A tryptophan sits exposed on a helix of this target, beside a phenylalanine, and an antibody's aromatic and nonpolar side chains can gather around it. The target is an Immunity protein 35 domain-containing protein from Bifidobacterium, and the sequence shown may be one domain of it. The binder is an antibody Fv, with a heavy chain (HC) and a light chain (LC). Every structure and binding effect described here was computed; nothing was measured, and whether any of these designs really binds is unknown.

Target sequence: MDIHEAIKLAEQVYPNMGVFGAAQNDVAWIFGLDFKTAENHPSEVGLPQIAVDKQDGSIHQLTPGTDAFWHYMTPDTEEVPLSSL

Starting design, heavy then light chain: VH: QVQLVESGGGVVQPGGSLRLSCAASGFTFSKYAMHWVRQVPGKGLEWVAIIYWSTGSTYYADSVQGRFTISRDNSKKTLFLRMNSLRAEDTAVYYCAKSRYVDSGFEYWGQGTLVTVSS VL: DIQMTQSPSTLSASVGDRVTITCRASQGVSNHLAWYQQKPGKAPKLLIYKASTLHSGVPSRFSGSGSGTEFTLTITSLQPEDFATYYCQQDYAFPTFGQGTKVEIK

Folding the sequences together gives this model.
């Protein structure tokens, strides 16, 4: 799937958030998520990241110490500038 | 050669705010996760926060969640820590640190900047 | 959080001694374990990452072993510059450090 399809899937699962950063590797699209409004993000911190599996479109939180993190966060992960979309 | 230089430490009252900076050089800043780690003088080390290179995503230790904000400016090769609602237990030397890609230890550290929170 | 426990807390040794420091994790961290050296007034210095990989420029007298929950740092022939405090750290999950082991001159 292409990055635009992956963004749509991510935003369906996290409707109060939008993609502020993107990256990829061979197995996944990786998105950083931010709250769409200040009211949804009062004093909360942390801008989580998620993976969208390129093969099956499944969505995984990439919290350090999870199986998903170690599966999808590979050393060859490269930034995808959002300006290039 | 890699260099990390922290600044912005000082003395502040409880409830106050401070902004730390870390100037980086000698490596491609935008390709690495960056961290803040703190140490109470004469005591152990506590990880504070991470910002990832890949997406700019951030995570925090429970002890600072909701009060501290890590950020980076890749064009200026600078890491930041905005600290709000400071408490006495936030008194420490704050280090910026570079990991090697994904969780390969903190391979380079700055010399640290002292934050003292006292009335 | 994953708790890291070092032993001993303090160790007295002479130049030339073999020194072993242990580190125990409260849950498995695979090989995601690093060791640091810290001298007074200085930042920590990475010695070993991924449990056993020697960081660039670190003398070969330093070695690390272990996986899962039990790890060791060994200095095979202690040198005068090795009197310092040593920390273990897991980076499997959100990083946590051991409380430190101070290696003192006997």
């Amino acid at each position: 799937m292409d990055i635009h399809e992956a963004i749509k899937l991510a935003e369906q699962v996290y409707p109060n958030m939008g993609v502020f950063g993107a990256a990829q590797n061979d197995v996944a699209w990786i998105f950083g998520l931010d709250f769409k409004t200040a009211e949804n993000h009062p004093s909360e911190v942390g801008l989580p990241q998620i993976a969208v599996d390129k093969q099956d479109g499944s969505i995984h939180q990439l919290t350090p110490g999870t199986d998903a993190f170690w599966h999808y966060m590979t050393p060859d992960t490269e930034e995808v500038p959002l300006s290039s979309l | 050669q890699v260099q990390l230089v922290e600044s912005g430490g000082g003395v502040v009252q409880p409830g106050g705010s401070l902004r730390l900076s870390c100037a980086a050089s000698g490596f491609t800043f935008s390709k690495y996760a960056m961290h803040w780690v703190r140490q109470v003088p004469g005591k152990g080390l506590e990880w504070v926060a991470i910002i990832y290179w890949s997406t700019g995503s951030t995570y925090y230790a429970d002890s600072v969640q909701g009060r501290f904000t890590i950020s980076r400016d890749n064009s200026k090769k600078t890491l930041f820590l905005r600290m709000n609602s400071l408490r006495a237990e936030d008194t420490a030397v704050y280090y910026c640190a570079k990991s090697r890609y994904v969780d390969s230890g903190f391979e380079y550290w700055g010399q640290g900047t002292l934050v003292t929170v006292s009335s | 959080d994953i708790q890291m426990t070092q032993s001993p807390s303090t160790l007295s040794a002479s130049v030339g001694d073999r020194v072993t420091i242990t580190c125990r994790a409260s849950q498995g961290v695979s090989n995601h374990l690093a060791w640091y050296q810290q001298k007074p007034g200085k930042a920590p210095k990475l010695l070993i990452y991924k449990a056993s990989t020697l960081h660039s420029g670190v003398p070969s007298r330093f070695s690390g072993s272990g996986s899962g929950t039990e790890f060791t740092l060994t200095i095979t022939s202690l040198q005068p510059e090795d009197f310092a405090t040593y920390y273990c750290q897991q980076d499997y999950a959100f990083p946590t450090f051991g409380q430190g082991t101070k290696v003192e001159i006997k």

Numbering runs sequentially along each chain. The tryptophan is Trp70, its neighbor Phe69. In the starting model, HC Val102, HC Asp103, LC His32 and LC Tyr92 packed against Trp70. HC Thr55 nestled among the strand residues Gly21, Ala22, Ile30, Phe31 and Gly32, while HC Thr58 hydrogen-bonded to the backbone of Leu47. Each variant below was compared with the incumbent, the best design so far.

## Variant 1: HC Ser54, HC Thr58, LC Phe94

This variant combined HC Ser54→Arg, HC Thr58→Ser and LC Phe94→Ile. Together they were predicted to be strongly deleterious, and the incumbent stayed. Ser54, in CDR-H2, had only grazed the target near Ala23 and Glu79. Thr58 held Leu47's backbone, and Phe94, in CDR-L3, packed on Thr63 and Pro64. The model offered no trustworthy placement for the new side chains, so the contacts can't explain the result. Arg's much greater bulk may have been one problem.

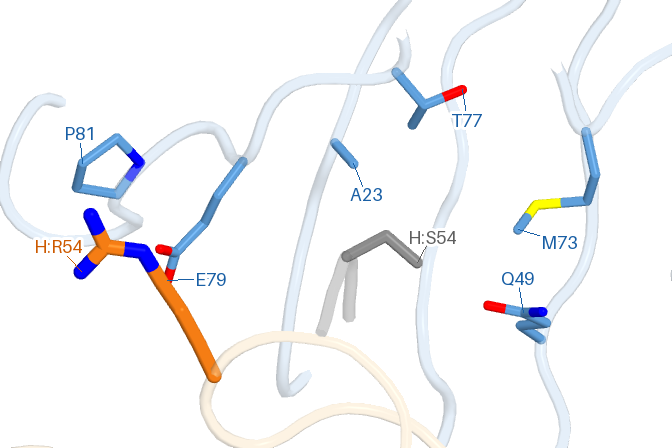
HC Ser54→Arg laid onto the earlier design's pose, near target residues Ala23, Gln49, Met73, Thr77, Glu79 and Pro81; old side chain gray, new one orange, target blue. These views use one predicted model apiece and draw its polar contacts as dashes; the text goes by what most predictions agree on, which may be fewer bonds.

## Variant 2: HC Tyr59 and LC Tyr92

The swaps were HC Tyr59→Arg and LC Tyr92→His. The pair was expected to hurt binding badly, so neither was kept. Tyr59 had packed on Pro48 and Pro64 and hydrogen-bonded to Gln49's backbone; Tyr92 had packed on Gly65 and Trp70. Again no reliable pose emerged. Arg probably suited the proline-lined spot less well, being charged where Tyr offered a ring.

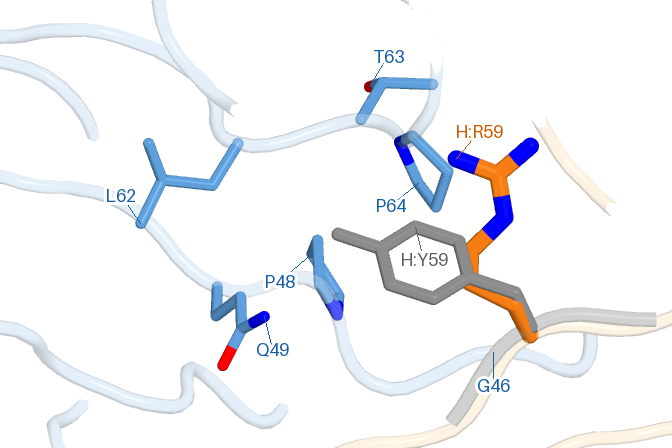
HC Tyr59→Arg laid onto the earlier design's pose, near target residues Gly46, Pro48, Gln49, Leu62, Thr63 and Pro64.

## Variant 3: HC Gly56 and HC Thr58

HC Gly56→Ile and HC Thr58→Asn came next, and the combination was predicted to diminish binding greatly. The incumbent held. Gly56, in CDR-H2, had merely brushed Phe20, while Thr58 was bonded to Leu47's backbone. With no dependable pose, the two effects can't be separated, though Asn is bulkier and more polar than Thr and may have disturbed that close backbone pairing.

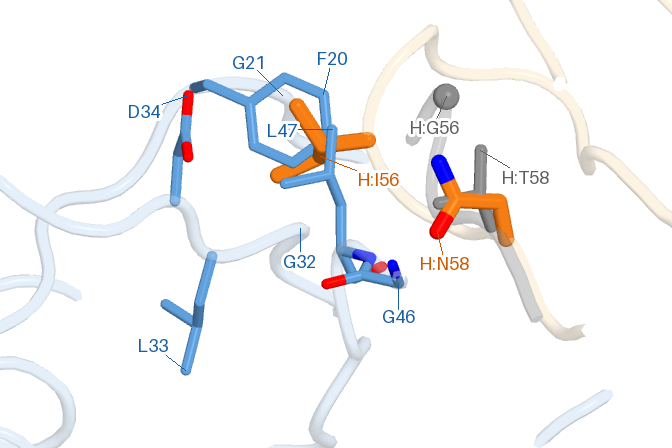
HC Gly56→Ile and HC Thr58→Asn laid onto the earlier design's pose, near target residues Phe20, Gly21, Gly32, Leu33, Asp34, Gly46 and Leu47.

## Variant 4: HC Gly56

A single swap, HC Gly56→Trp, was predicted to be neutral, and the incumbent was retained. The large ring packed on Phe20, Gly21, Ala22, Ile30, Phe31, Gly32 and Gln49, but the whole pose shifted. HC Tyr52 lost its packing on Gln49, and HC Thr55 lost Gly21 and Ile30. The new aromatic surface was probably offset by what it displaced.

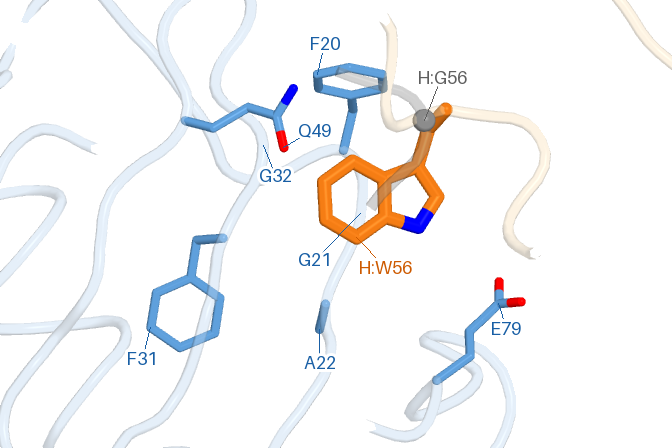
HC Gly56→Trp near target residues Phe20, Gly21, Ala22, Phe31, Gly32, Gln49 and Glu79.

## Variant 5: HC Ser30, HC Ser54, HC Val102

HC Ser30→Asn, HC Ser54→Pro and HC Val102→Thr were expected to help as a group, and all three were carried forward in a new incumbent. Pro54 packed on Ala23 and Glu79, where Ser had only skimmed the surface. Residue 30, in CDR-H1, had no steady contact before or after. Thr102, in CDR-H3, gave up Val's packing on Phe69, Trp70 and Met73. Pro's nonpolar surface likely suited Ala23, but no variant isolated its share of the gain.

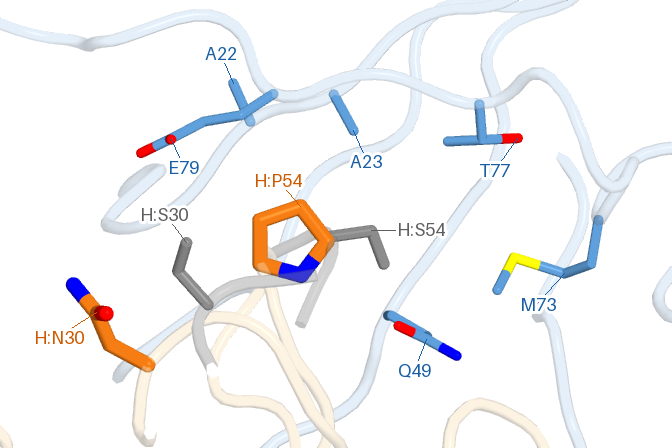
HC Ser54→Pro and HC Ser30→Asn near target residues Ala22, Ala23, Gln49, Met73, Thr77 and Glu79.

## Variant 6: HC Tyr52, HC Ser57, LC Tyr92

Here HC Tyr52→Asn, HC Ser57→Ala and LC Tyr92→Leu were tried at once. The modelled interaction became far weaker, and the swaps were dropped. Asn52 scarcely reached Gln49, on which Tyr52 had packed. Ala57 still packed on Gln49 but lost Ser's hydrogen bonds to the backbones of Leu47, Pro48 and Gln49. Leu92 kept its backbone bonds to Gly65 and Trp70, yet no longer packed on Gly65. Ala has no polar group to replace Ser's hydroxyl, a plausible part of the loss.

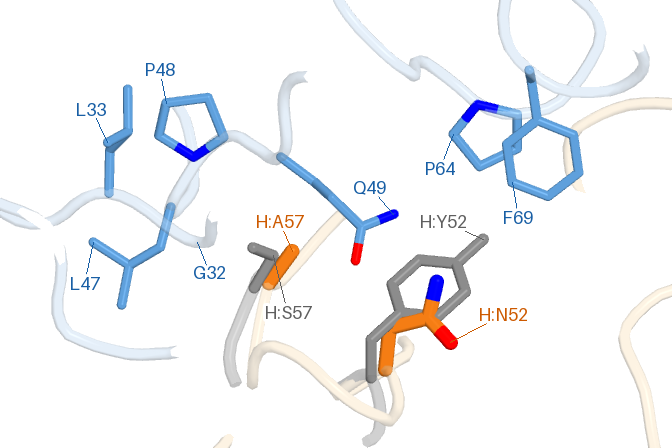
HC Ser57→Ala and HC Tyr52→Asn near target residues Gly32, Leu33, Leu47, Pro48, Gln49, Pro64 and Phe69.

## Variant 7: HC Ser57 and HC Thr102

HC Ser57→Leu was paired with HC Thr102→Val, a return to the starting residue. The two were predicted to be highly deleterious, leaving the incumbent in place. Val102 regained packing on Phe69 and Trp70, and Leu57 packed on Leu47, Pro48 and Gln49. However, Ser57's hydrogen bonds vanished, as did those of neighboring Thr58 to Leu47. Leu was probably too bulky and nonpolar for a spot facing backbone polar groups.

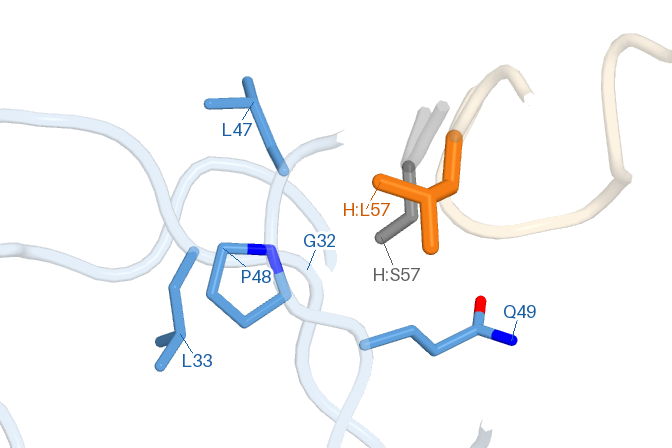
HC Ser57→Leu near target residues Gly32, Leu33, Leu47, Pro48 and Gln49.

## Variant 8: HC Phe29

HC Phe29→Ser, made alone, was predicted to be beneficial and became part of the incumbent. Residue 29, in CDR-H1, had no steady target contact with either side chain. Elsewhere, HC Asn30 gained a hydrogen bond to Glu79, Tyr52 packed on Met73 and HC Tyr101 on Thr77, while Ser57 lost its bonds to the backbones of Leu47 and Gln49. Any benefit was therefore indirect, and the contacts don't settle its cause.

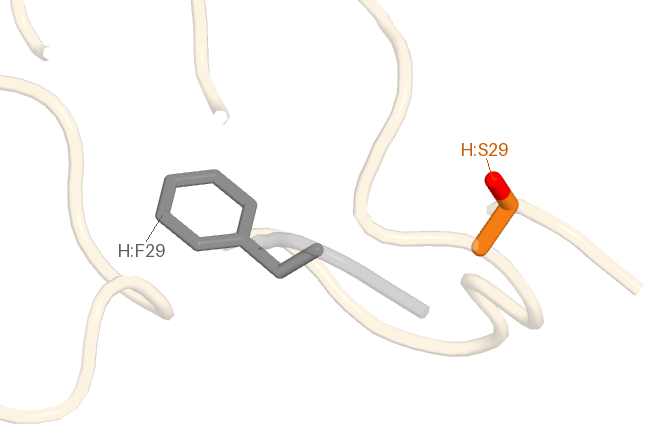
HC Phe29→Ser, with the old binder laid onto the new pose; no target residue is close enough to be drawn.

## Variant 9: HC Gly56 and LC Ala93

HC Gly56→Ile returned, now with LC Ala93→Leu. The pair was expected to hurt severely, and the incumbent stood. Ile56 packed on Phe20 and Leu93, in CDR-L3, on Gly65, where Gly and Ala had made only passing contact. In exchange, Tyr52 lost Met73, and Thr55 lost its packing on Phe31 and Gln49. The added bulk may have cost more than it supplied.

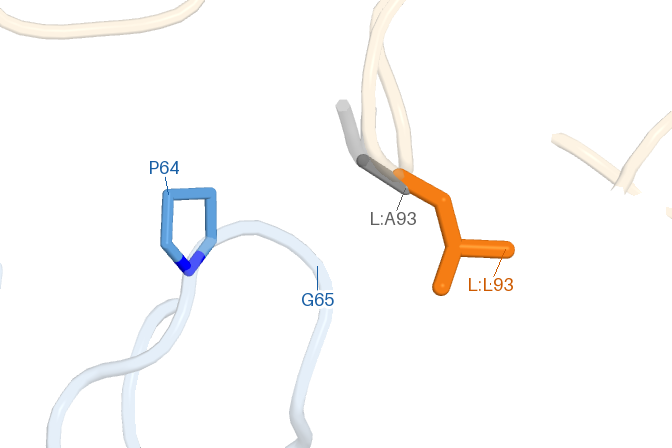
LC Ala93→Leu near target residues Pro64 and Gly65.

## Variant 10: HC Tyr52, LC Asp91, LC Ala93

With HC Tyr52→His, LC Asp91→Tyr and LC Ala93→Ser, binding was predicted to diminish, and nothing was carried over. Tyr52 had packed on Gln49 and Met73; His52 only grazed them and Phe69. The two CDR-L3 swaps left equally faint contacts with Trp70, Pro64 and Gly65. His has a smaller ring than Tyr, which could account for the thinner packing, though the swaps weren't tested apart.

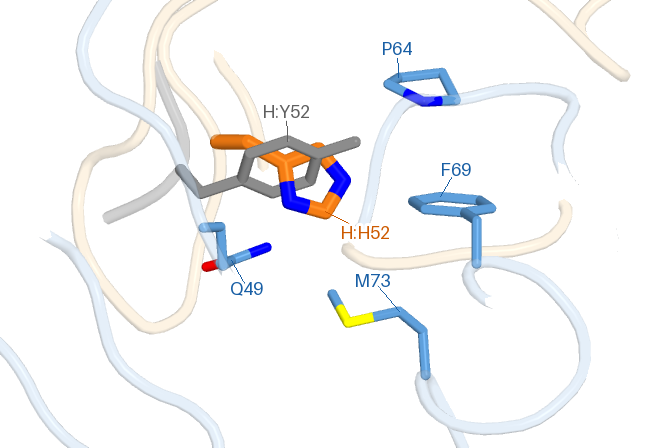
HC Tyr52→His near target residues Gln49, Pro64, Phe69 and Met73.

## Variant 11: HC Lys31 and HC Arg100

HC Lys31→Thr and HC Arg100→Pro were jointly predicted to boost binding, and both entered the incumbent. Lys31, in CDR-H1, gave up hydrogen bonds to the backbones of Pro75 and Thr77; Thr31 only skirted Thr77, Glu78 and Glu79. Residue 100, in CDR-H3, touched nothing steadily either way. Nearby, Tyr101 gained a hydrogen bond to Gln49 and Thr102 packed on Met73. Perhaps those CDR-H3 contacts compensated, but the source of the gain remains unresolved.

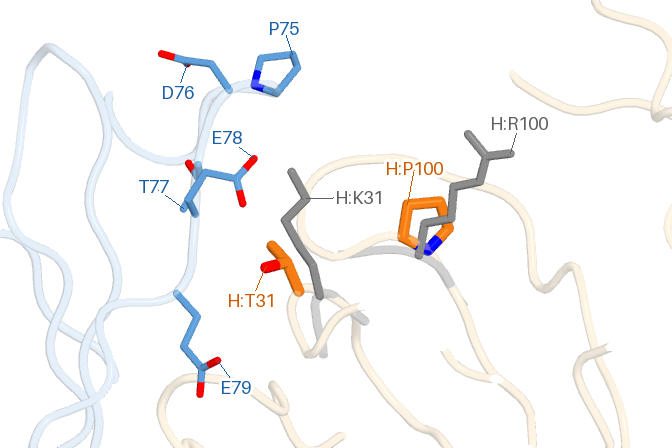
HC Lys31→Thr and HC Arg100→Pro near target residues Pro75, Asp76, Thr77, Glu78 and Glu79.

## Variant 12: HC Tyr59 and LC Asp91

HC Tyr59→Phe and LC Asp91→Glu were predicted to be neutral together, so the incumbent was unchanged. Phe59 kept packing on Thr63 and Pro64 but, lacking the hydroxyl, lost the hydrogen bond to Gln49's backbone. Glu91 grazed Trp70 just as Asp had. The ring at 59 seemingly mattered more than its hydroxyl.

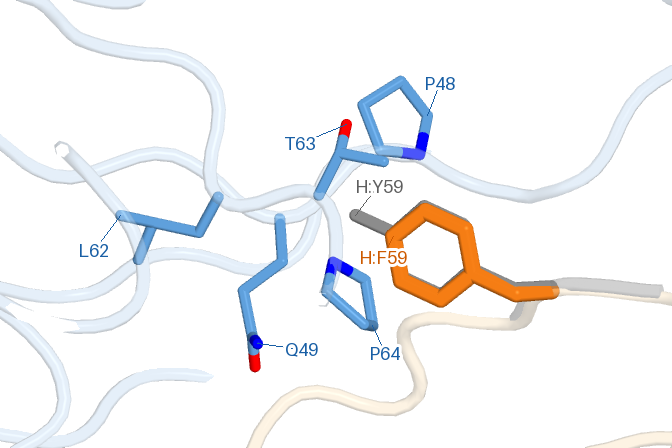
HC Tyr59→Phe near target residues Pro48, Gln49, Leu62, Thr63 and Pro64.

## Variant 13: HC Tyr59 and LC Tyr92

HC Tyr59→Glu and LC Tyr92→His weakened the modelled interaction, and both were set aside. Glu59 barely reached Pro64 and lost Tyr's bond to Gln49's backbone. His92 kept its backbone bonds and even added a side-chain hydrogen bond to Trp70, but stopped packing on Gly65. A charged Glu was likely a poor substitute for a ring against Thr63 and Pro64.

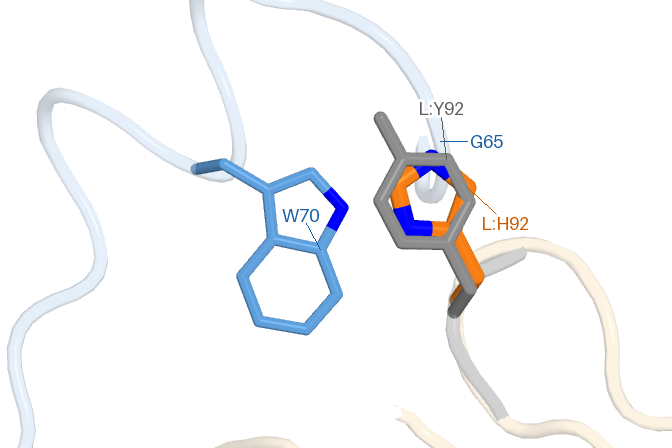
LC Tyr92→His near target residues Gly65 and Trp70.

## Variant 14: HC Thr55, HC Gly56, LC Phe94

HC Thr55→Ser, HC Gly56→Asp and LC Phe94→Leu formed the next set, which was predicted to be heavily deleterious. The incumbent remained. Ser55 preserved the hydrogen bond to Gln49 but lost packing on Gly21, Ala22, Ile30, Phe31 and Gly32. Asp56 still just brushed Leu47, and Leu94 kept Pro64 but not Thr63. The methyl group missing from Ser55 plausibly explains part of the lost strand packing.

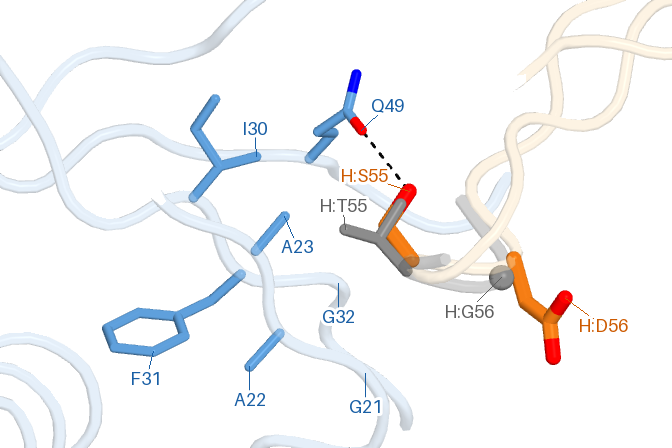
HC Thr55→Ser and HC Gly56→Asp near target residues Gly21, Ala22, Ala23, Ile30, Phe31, Gly32 and Gln49.

## Variant 15: HC Tyr52

On its own, HC Tyr52→Glu was expected to hurt binding greatly, and it was rejected. Glu52 formed a hydrogen bond to Gln49 but no longer packed on Gln49 or Met73. Tyr59 lost its bond to Gln49's backbone, and both Tyr59 and LC Phe94 lost Thr63. One new polar contact apparently couldn't replace a broad aromatic ring.

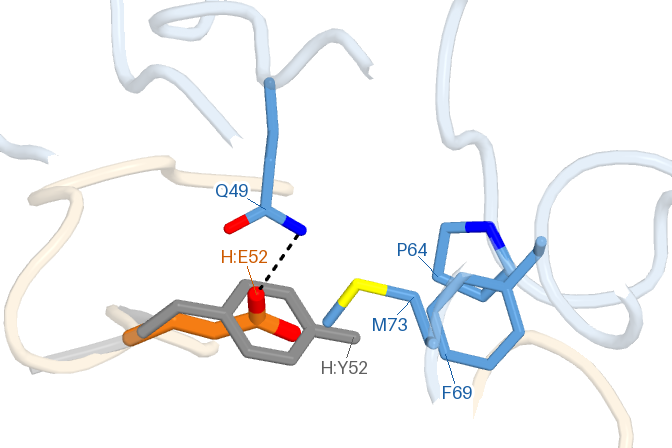
HC Tyr52→Glu near target residues Gln49, Pro64, Phe69 and Met73.

## Variant 16: HC Tyr52 and LC Ala93

HC Tyr52→Val with LC Ala93→Met was also predicted to diminish binding by a large margin, so the incumbent persisted. Val52 barely met Gln49 and missed Met73, while Met93 touched Pro64 and Gly65 as lightly as Ala had. Val is nonpolar but much smaller than Tyr, probably too small to span this patch.

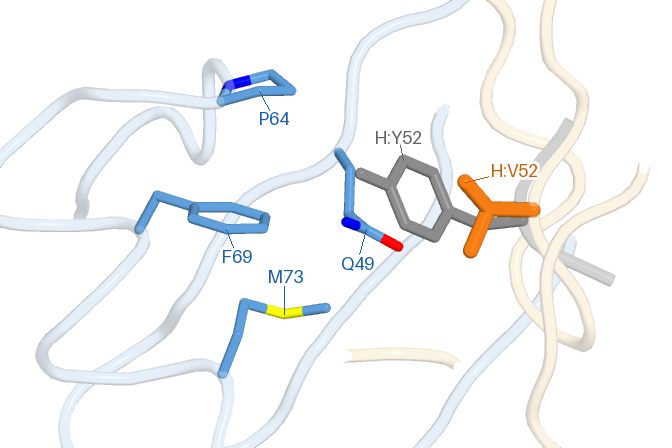
HC Tyr52→Val near target residues Gln49, Pro64, Phe69 and Met73.

## Variant 17: HC Asn30, HC Tyr101, LC Tyr92

HC Asn30→Asp, HC Tyr101→Phe and LC Tyr92→Ile were together predicted to be deleterious, and none was adopted. Asp30 put a negative charge close to Glu79, where Asn had hydrogen-bonded. Phe101 still packed on Met73 and Thr77 but lost the bond to Gln49, and Ile92 lost Gly65. Repulsion between the like charges at 30 and 79 is a likely contributor, though not an isolated one.

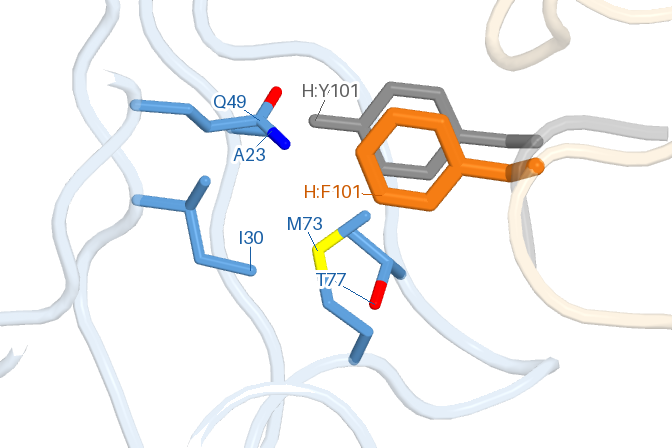
HC Tyr101→Phe near target residues Ala23, Ile30, Gln49, Met73 and Thr77.

## The final design

The overall best was the incumbent set by variant 11. It carried HC Phe29→Ser, Ser30→Asn, Lys31→Thr, Ser54→Pro, Arg100→Pro and Val102→Thr, and was predicted to bind far better than the start, with a confidently modelled interface.

Final design, heavy then light chain: VH: QVQLVESGGGVVQPGGSLRLSCAASGFTSNTYAMHWVRQVPGKGLEWVAIIYWPTGSTYYADSVQGRFTISRDNSKKTLFLRMNSLRAEDTAVYYCAKSPYTDSGFEYWGQGTLVTVSS VL: DIQMTQSPSTLSASVGDRVTITCRASQGVSNHLAWYQQKPGKAPKLLIYKASTLHSGVPSRFSGSGSGTEFTLTITSLQPEDFATYYCQQDYAFPTFGQGTKVEIK

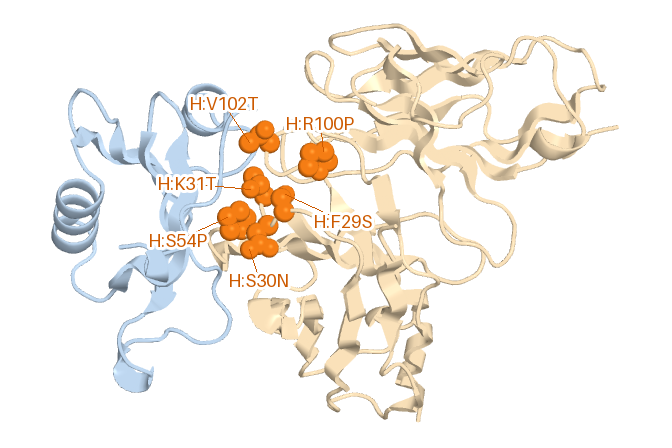
The whole final complex, target pale blue and binder pale orange, with side chains that differ from the start as orange spheres.

## What this target wants from a binder

The predictions favored a broad aromatic residue at HC 52, against Gln49 and Met73. Glu there was harmful alone, and Asn, His and Val all appeared in losing sets. HC 59 favored a ring over Thr63 and Pro64: Phe was tolerated, whereas Arg and Glu came in sets that lost.

CDR-H2 also favored small, polar side chains that reach backbone: Ser at HC 57 and Thr at HC 58. Thr at HC 55 fitted the strand surface around Ala22 and Phe31 while bonding to Gln49. At HC 56, Trp gained nothing over Gly, and Ile and Asp appeared only in losing sets. Pro at HC 54 and Asn at HC 30, both near Glu79, arrived in a winning group, while Asp at 30 is best avoided.

On the light chain, Tyr92 beside Gly65 and Trp70, and Phe94 on Thr63 and Pro64, were never improved upon, nor was small Ala93. Those replacements were always tested in company, so their individual costs remain uncertain. Finally, Phe29→Ser was predicted to help without touching the target, a reminder that residues behind the interface deserve attention too.